The site on proteasome assembly chaperone 4 from Saprolegniaceae poses a problem of coverage: a binder must fit a broad spread of aromatic and aliphatic side chains on β-strands, along with the polar groups among and around them. The starting design is a 63-residue minibinder that lays two helices and their connecting loop across this surface. All structures here are computed, and every change in binding is a prediction rather than a measurement.

Target: MADQVTTMMDGLHVAQDPAAADGARIINFSSKFVDQAFNVQLWLLEHACFVWIGLTSDAAALGSLSTAIKTPYDPFPLAASLLGGPGDEAEAQIAQRLVLKTKKQVFVSCNLPDDPELAAFVERAILARLRDEAFV

Starting binder: DEDEEDEAALAMFKALFRSWWREFLRILKAHMDGGSLGIDPDMIRRIEKNYLKLEEKVFRRRR

Predicted starting complex, target first:
Amino acid sequence: MADQVTTMMDGLHVAQDPAAADGARIINFSSKFVDQAFNVQLWLLEHACFVWIGLTSDAAALGSLSTAIKTPYDPFPLAASLLGGPGDEAEAQIAQRLVLKTKKQVFVSCNLPDDPELAAFVERAILARLRDEAFV
Amino acid sequence: DEDEEDEAALAMFKALFRSWWREFLRILKAHMDGGSLGIDPDMIRRIEKNYLKLEEKVFRRRR
Repeated sequence: MADQVTTMMDGLHVAQDPAAADGARIINFSSKFVDQAFNVQLWLLEHACFVWIGLTSDAAALGSLSTAIKTPYDPFPLAASLLGGPGDEAEAQIAQRLVLKTKKQVFVSCNLPDDPELAAFVERAILARLRDEAFV
Repeated sequence: DEDEEDEAALAMFKALFRSWWREFLRILKAHMDGGSLGIDPDMIRRIEKNYLKLEEKVFRRRR
């Protein structure tokens, strides 16, 4: 009776991202803007991507979620809130701009304080990483 | 006629829209119990409900 699966389960669900096993790539990176360190998690899928952003000082949580998608009847991407409500226009706008660059549906969870300079820096870091991964 | 081509393009987009969502939803659910983002079943239900509302707005109120 080989019960090694049970022994490895505690490490597997933490160390192995299920999205990677399902043909998605999960990328985590960190950077710093002045004195604010932030983390980004990207899920790169065939037809979509997900972007999570949070400060390293905060516990990681989904928090909020917005999506954007190019439709056949509007040249500008449509955006909607999926979690957290309509108060986060910056999150939706990040998603819309990323659709224009990736040509895919984008899901964004942005958990940054209300700081336009920080948000702009983080978005540039995300775009640079997406280019490095040939996703853009 | 243009109306028939517009209907075919919209139907194709709708099929792709649902396919893209199912792929993302599957991965989101896989992160529910073991993921780093604290995703729980209630979050997934809210996200799914709001996405269905988006789909209805996109396809039933064409602009």

Each swap is made in the binder, and each mutant is compared with the best design so far, initially the starting one.

## Arg62Phe

Arg62Phe leaves predicted binding essentially unchanged and is not kept. Near the binder's C-terminus, arginine rests against target Tyr73. Phenylalanine holds that contact and adds target Pro72, but extra ring packing at this edge seems to be worth little.

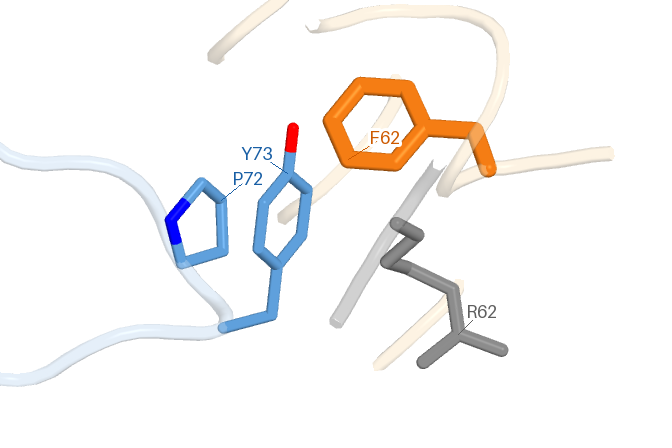
Arg62Phe beside target Pro72 and Tyr73, with the old side chain gray, the new one orange and target residues blue. These views use one predicted model apiece and draw its polar contacts as dashes; the description keeps to bonds found in a majority of the models.

## Ser36Arg and Ile47Leu

Ser36Arg with Ile47Leu scores level with the starting design, which stays. In the binder's loop, serine only grazes target Ala60, and arginine finds no steady partner. In helix 2, leucine meets target Leu65, Leu82 and Leu83 just as isoleucine does. Gains and losses elsewhere may cancel.

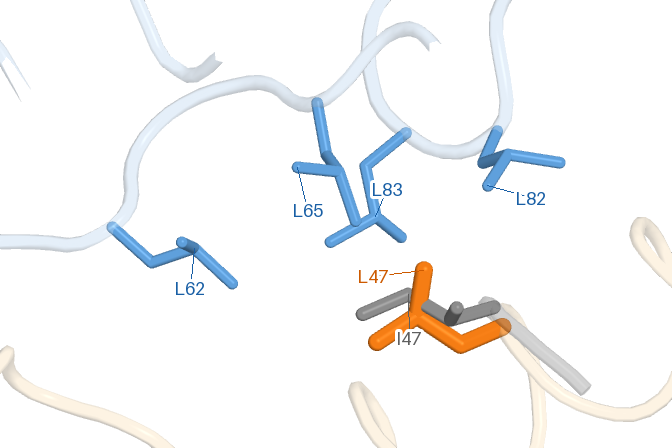
Ile47Leu among target Leu62, Leu65, Leu82 and Leu83.

## Phe17Ile

Phe17Ile makes no real difference to predicted binding and is dropped. Both side chains reach from helix 1 to target Ile69, suggesting that this nonpolar contact does not require a ring.

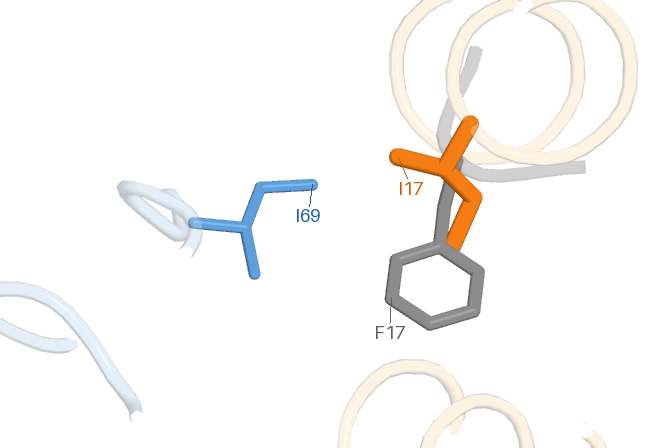
Phe17Ile next to target Ile69.

## Phe24Met

With Phe24Met, predicted binding holds steady, so phenylalanine stays. From helix 1, it sits among target Trp43, Leu45, Phe50 and Phe107. Methionine, flexible and similarly hydrophobic, reaches them all, although binder Arg26 loses its salt bridge to target Asp22.

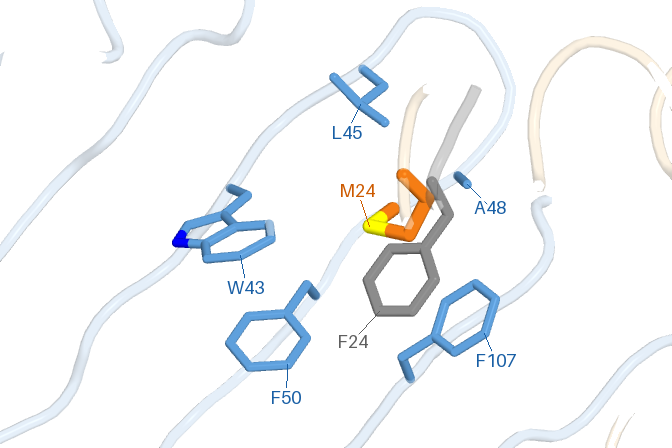
Phe24Met among target Trp43, Leu45, Phe50 and Phe107.

## Ile39Leu

The Ile39Leu mutant scores on a par with the starting design and does not replace it. Either isomer at this loop position covers target Leu62, so the exact branching appears unimportant.

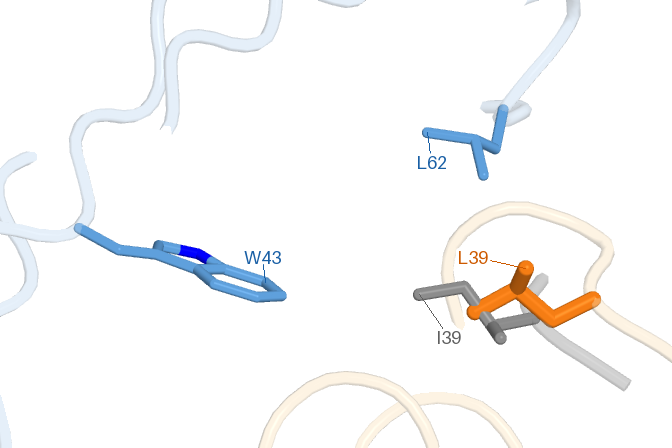
Ile39Leu near target Trp43 and Leu62.

## Phe24His

Phe24His reduces predicted binding and is discarded. Histidine retains target Leu45 and Phe107 and picks up Ala48, but loses Trp43 and Phe50. Since methionine serves here, the likely problem is that a smaller, polar ring suits this oily cluster poorly.

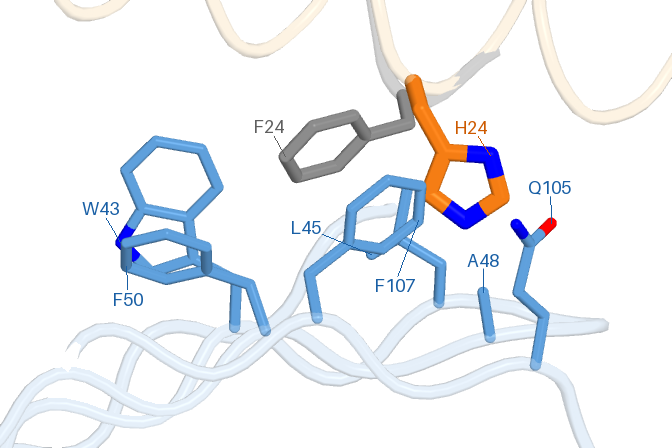
Phe24His with target Trp43, Leu45, Ala48, Phe50 and Phe107.

## Leu28Glu and Ile39Ser

Together, Leu28Glu and Ile39Ser score far below the starting design and are set aside. Originally, Leu28 in helix 1 lies against target Trp43, and Ile39 against target Leu62. The mutant cannot be placed reliably, so its contacts are unknown. Both swaps put polar groups where hydrophobic ones packed, and either could be responsible.

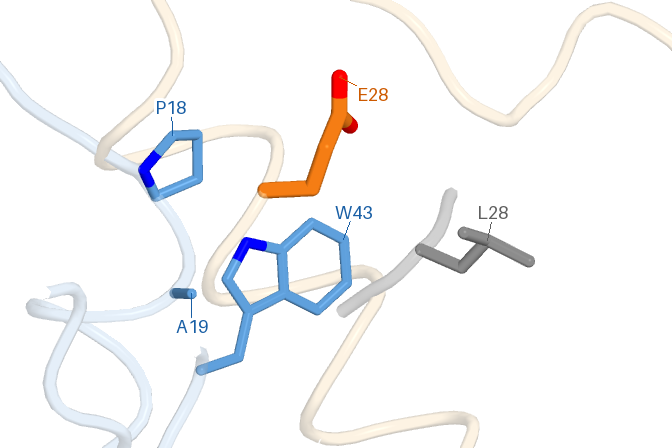
Leu28Glu, overlaid on the earlier design's pose, near target Pro18, Ala19 and Trp43.

## Tyr51Asp

Predicted binding is sharply reduced by Tyr51Asp, and tyrosine stays. From helix 2, its ring contacts target Leu82 and Phe107, and it hydrogen-bonds to target Gln105. The mutant's pose is uncertain, but a short, charged aspartate probably cannot fill that space and would be costly to bury.

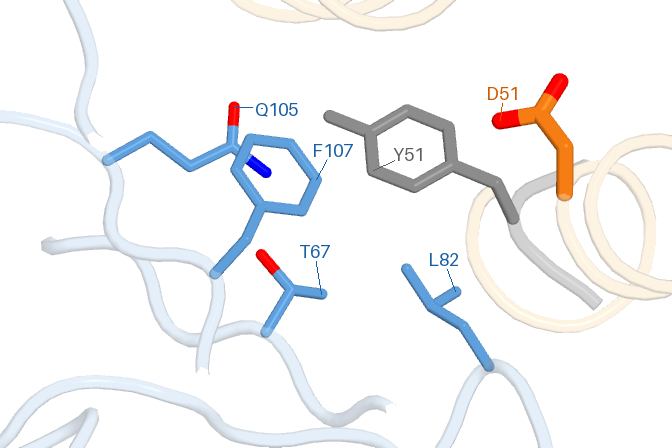
Tyr51Asp near target Thr67, Leu82, Gln105 and Phe107.

## Ala30Tyr and Ile39Trp

The mutant combining Ala30Tyr and Ile39Trp scores well below the starting design and is dropped. Ala30 in helix 1 has no steady target partner, whereas Ile39 covers target Leu62. No trustworthy pose emerges. Tryptophan may crowd the loop, though the added tyrosine could also be the cause.

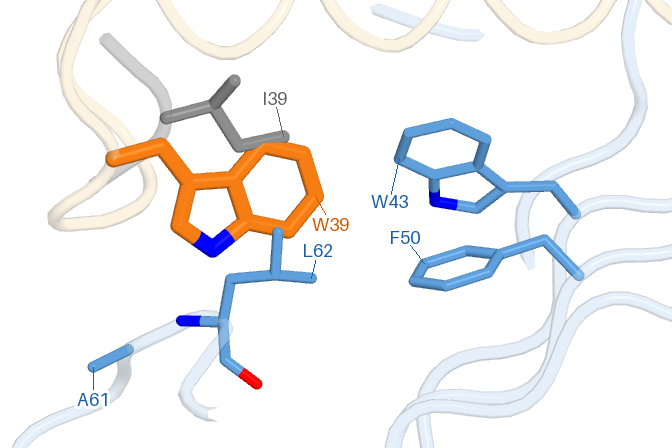
Ile39Trp near target Trp43, Phe50, Ala61 and Leu62.

## Phe24Gln and Ile47Leu

Phe24Gln paired with Ile47Leu greatly reduces predicted binding, and neither is kept. The original residues face the target's aromatic cluster and its leucine patch, respectively, but the mutant has no dependable placement. A polar amide at position 24 is a plausible culprit, given the histidine result, though this pair does not isolate it.

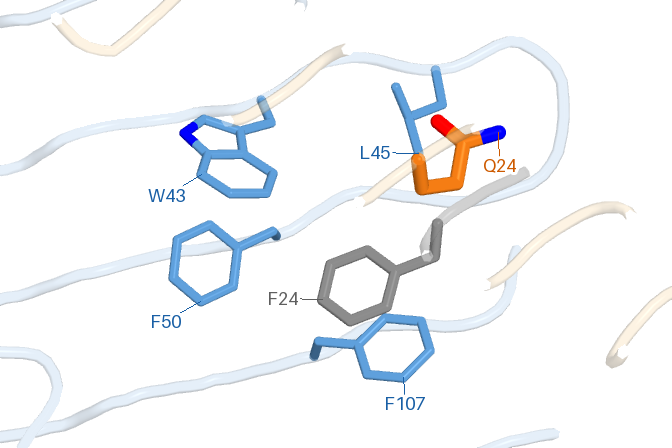
Phe24Gln, overlaid on the earlier design's pose, among target Trp43, Leu45, Phe50 and Phe107.

## Ile47Leu

On its own, Ile47Leu scores below the starting design, so isoleucine remains. Leucine still touches target Leu65, Leu82 and Leu83. Elsewhere, binder Arg26 loses its salt bridge to target Asp22, and binder Val58 its backbone hydrogen bond to target Tyr73. Each loss also occurs in a neutral mutant, so the contacts do not clearly explain the drop, or its absence when Ser36Arg is present.

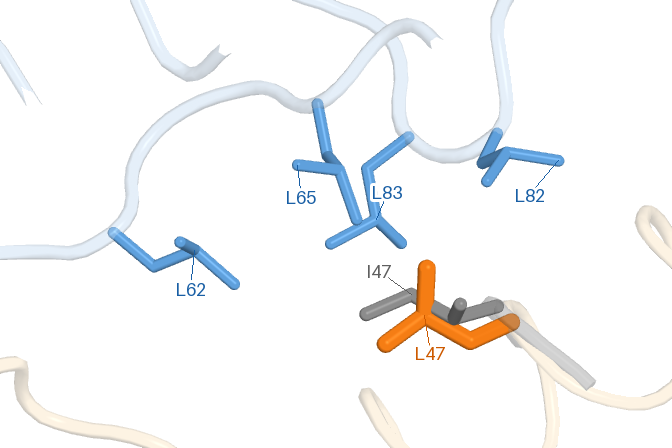
Ile47Leu facing target Leu62, Leu65, Leu82 and Leu83.

## Leu54Phe

Leu54Phe improves predicted binding, and this mutant becomes the best design so far. Leucine in helix 2 reaches target Leu78 and Ala80. Phenylalanine keeps both and extends to Thr67, Ile69 and Ala79. The broad ring probably fills space left open over these small side chains, outweighing the loss of binder Val58's backbone hydrogen bond.

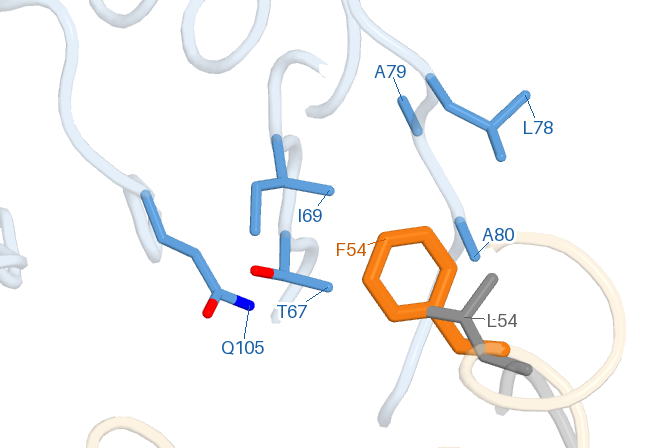
Leu54Phe against target Thr67, Ile69, Leu78, Ala79 and Ala80.

## Phe24Asp and Arg60Lys

Adding Phe24Asp and Arg60Lys to the Phe54 design reduces predicted binding, and both are left behind. In that design, Phe24 contacts target Trp43, Phe50, Leu65 and Phe107. Aspartate instead lies by target Leu45 and His47 and hydrogen-bonds to the backbone of His47 and Ala48, apparently a poor trade for hydrophobic burial. At position 60, near the binder's C-terminus, either residue only brushes target Tyr73.

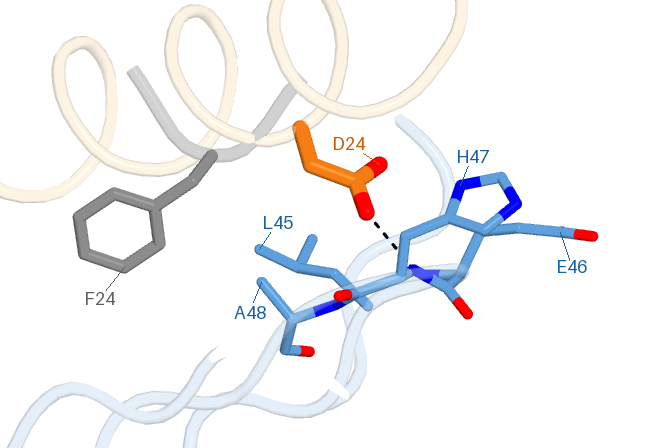
Phe24Asp near target Leu45, Glu46, His47 and Ala48, with the old binder overlaid on the new pose.

## Arg60Lys

Arg60Lys alone scores about even with the best design so far and is not adopted. Lysine preserves the charge and gives up only a glancing contact with target Tyr73, which binder Arg61 now meets. This points to Phe24Asp as the source of the previous loss.

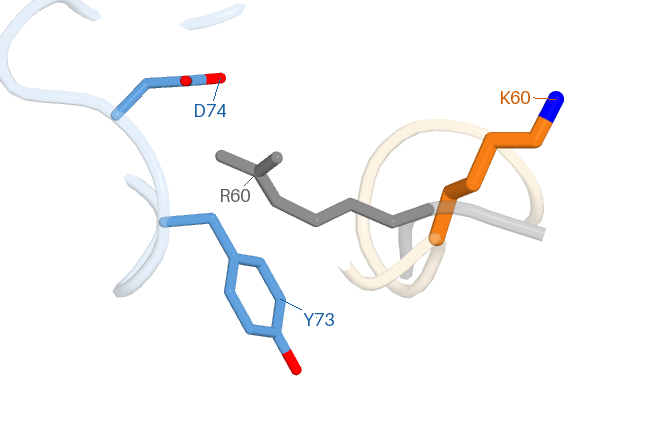
Arg60Lys near target Tyr73 and Asp74.

## Trp20Glu and Arg46Lys

With Trp20Glu and Arg46Lys, predicted binding is greatly improved, and both join Phe54 in the best design so far. In helix 1, tryptophan lies against target His47 and Ile69, while glutamate lies against His47 and Ala48. In helix 2, lysine takes over arginine's contact with target Leu83. A smaller, polar residue may fit better beside the histidine loop, but no new salt bridge or hydrogen bond explains the gain, and neither swap can be credited alone.

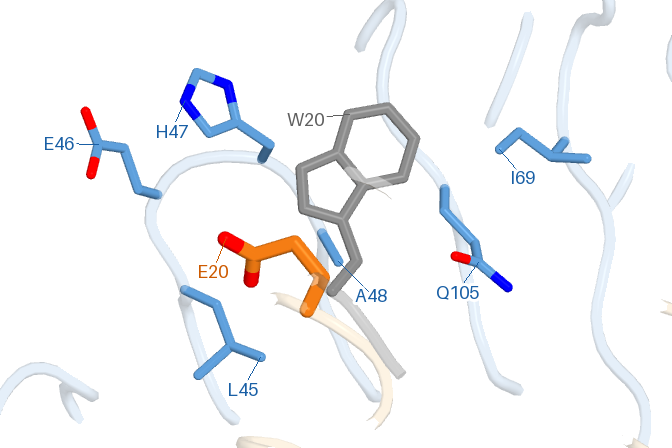
Trp20Glu near target Leu45, Glu46, His47, Ala48 and Ile69.

## Glu20Tyr and Phe54Ser

Glu20Tyr with Phe54Ser scores far below the best design so far, and neither is carried forward. Tyrosine keeps target His47 but trades Ala48 for Gln105. Serine gives up phenylalanine's broad contact from target Thr67 to Ala80, barely reaching the alanine. That emptied patch is a likely cost, although the return of an aromatic residue at position 20 may contribute.

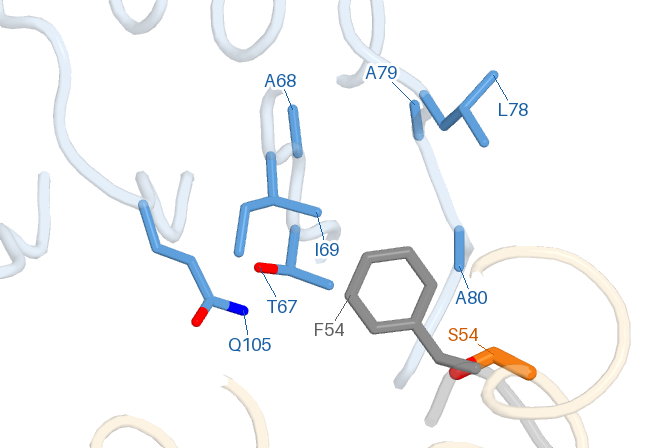
Phe54Ser near target Thr67, Ile69, Leu78, Ala79 and Ala80.

## The resulting design

The best design overall carries Trp20Glu, Arg46Lys and Leu54Phe. It scores far above the starting design, and its interface is predicted with confidence.

Final binder: DEDEEDEAALAMFKALFRSEWREFLRILKAHMDGGSLGIDPDMIRKIEKNYLKFEEKVFRRRR

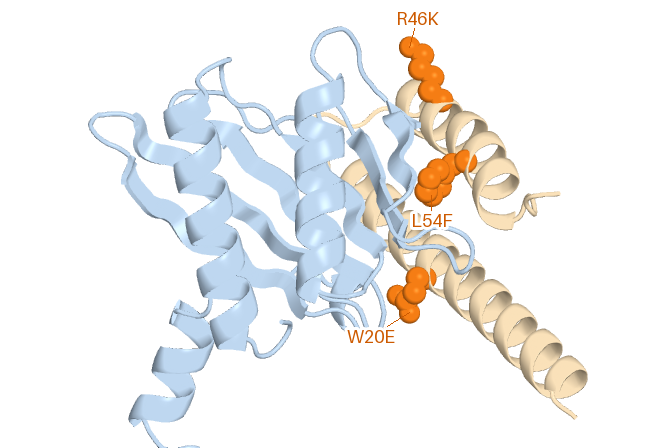
The final complex, with the target pale blue, the binder pale orange and the side chains that differ from the start as orange spheres.

## What the target wants

The predictions favor a continuous hydrophobic face across the target's strands. Binder position 24 needs a large nonpolar side chain, phenylalanine or methionine, against target Trp43, Phe50 and Phe107. Tyr51 suits the spot where target Leu82 and Phe107 adjoin the polar Gln105. At position 54, phenylalanine is preferred to leucine over target Thr67, Ile69 and Leu78 to Ala80. Isoleucine is the safer choice at 47, and isoleucine or leucine serves at 39. Glu20 and Lys46 are favored as a pair.

The modelled interface also retains backbone hydrogen bonding from binder Leu37 to target Leu62, and a hydrogen bond from binder Asn50 to the backbone of target Leu82, though neither position is varied. Positions 17, 60 and 62 tolerate the swaps tried without predicted gain.

The predictions argue against polar residues at 24 and aspartate at 51. With less certainty, because the evidence comes from paired swaps, they also discourage polar residues at 28 and 39, bulky aromatics at 20, 30 and 39, and a small side chain at 54.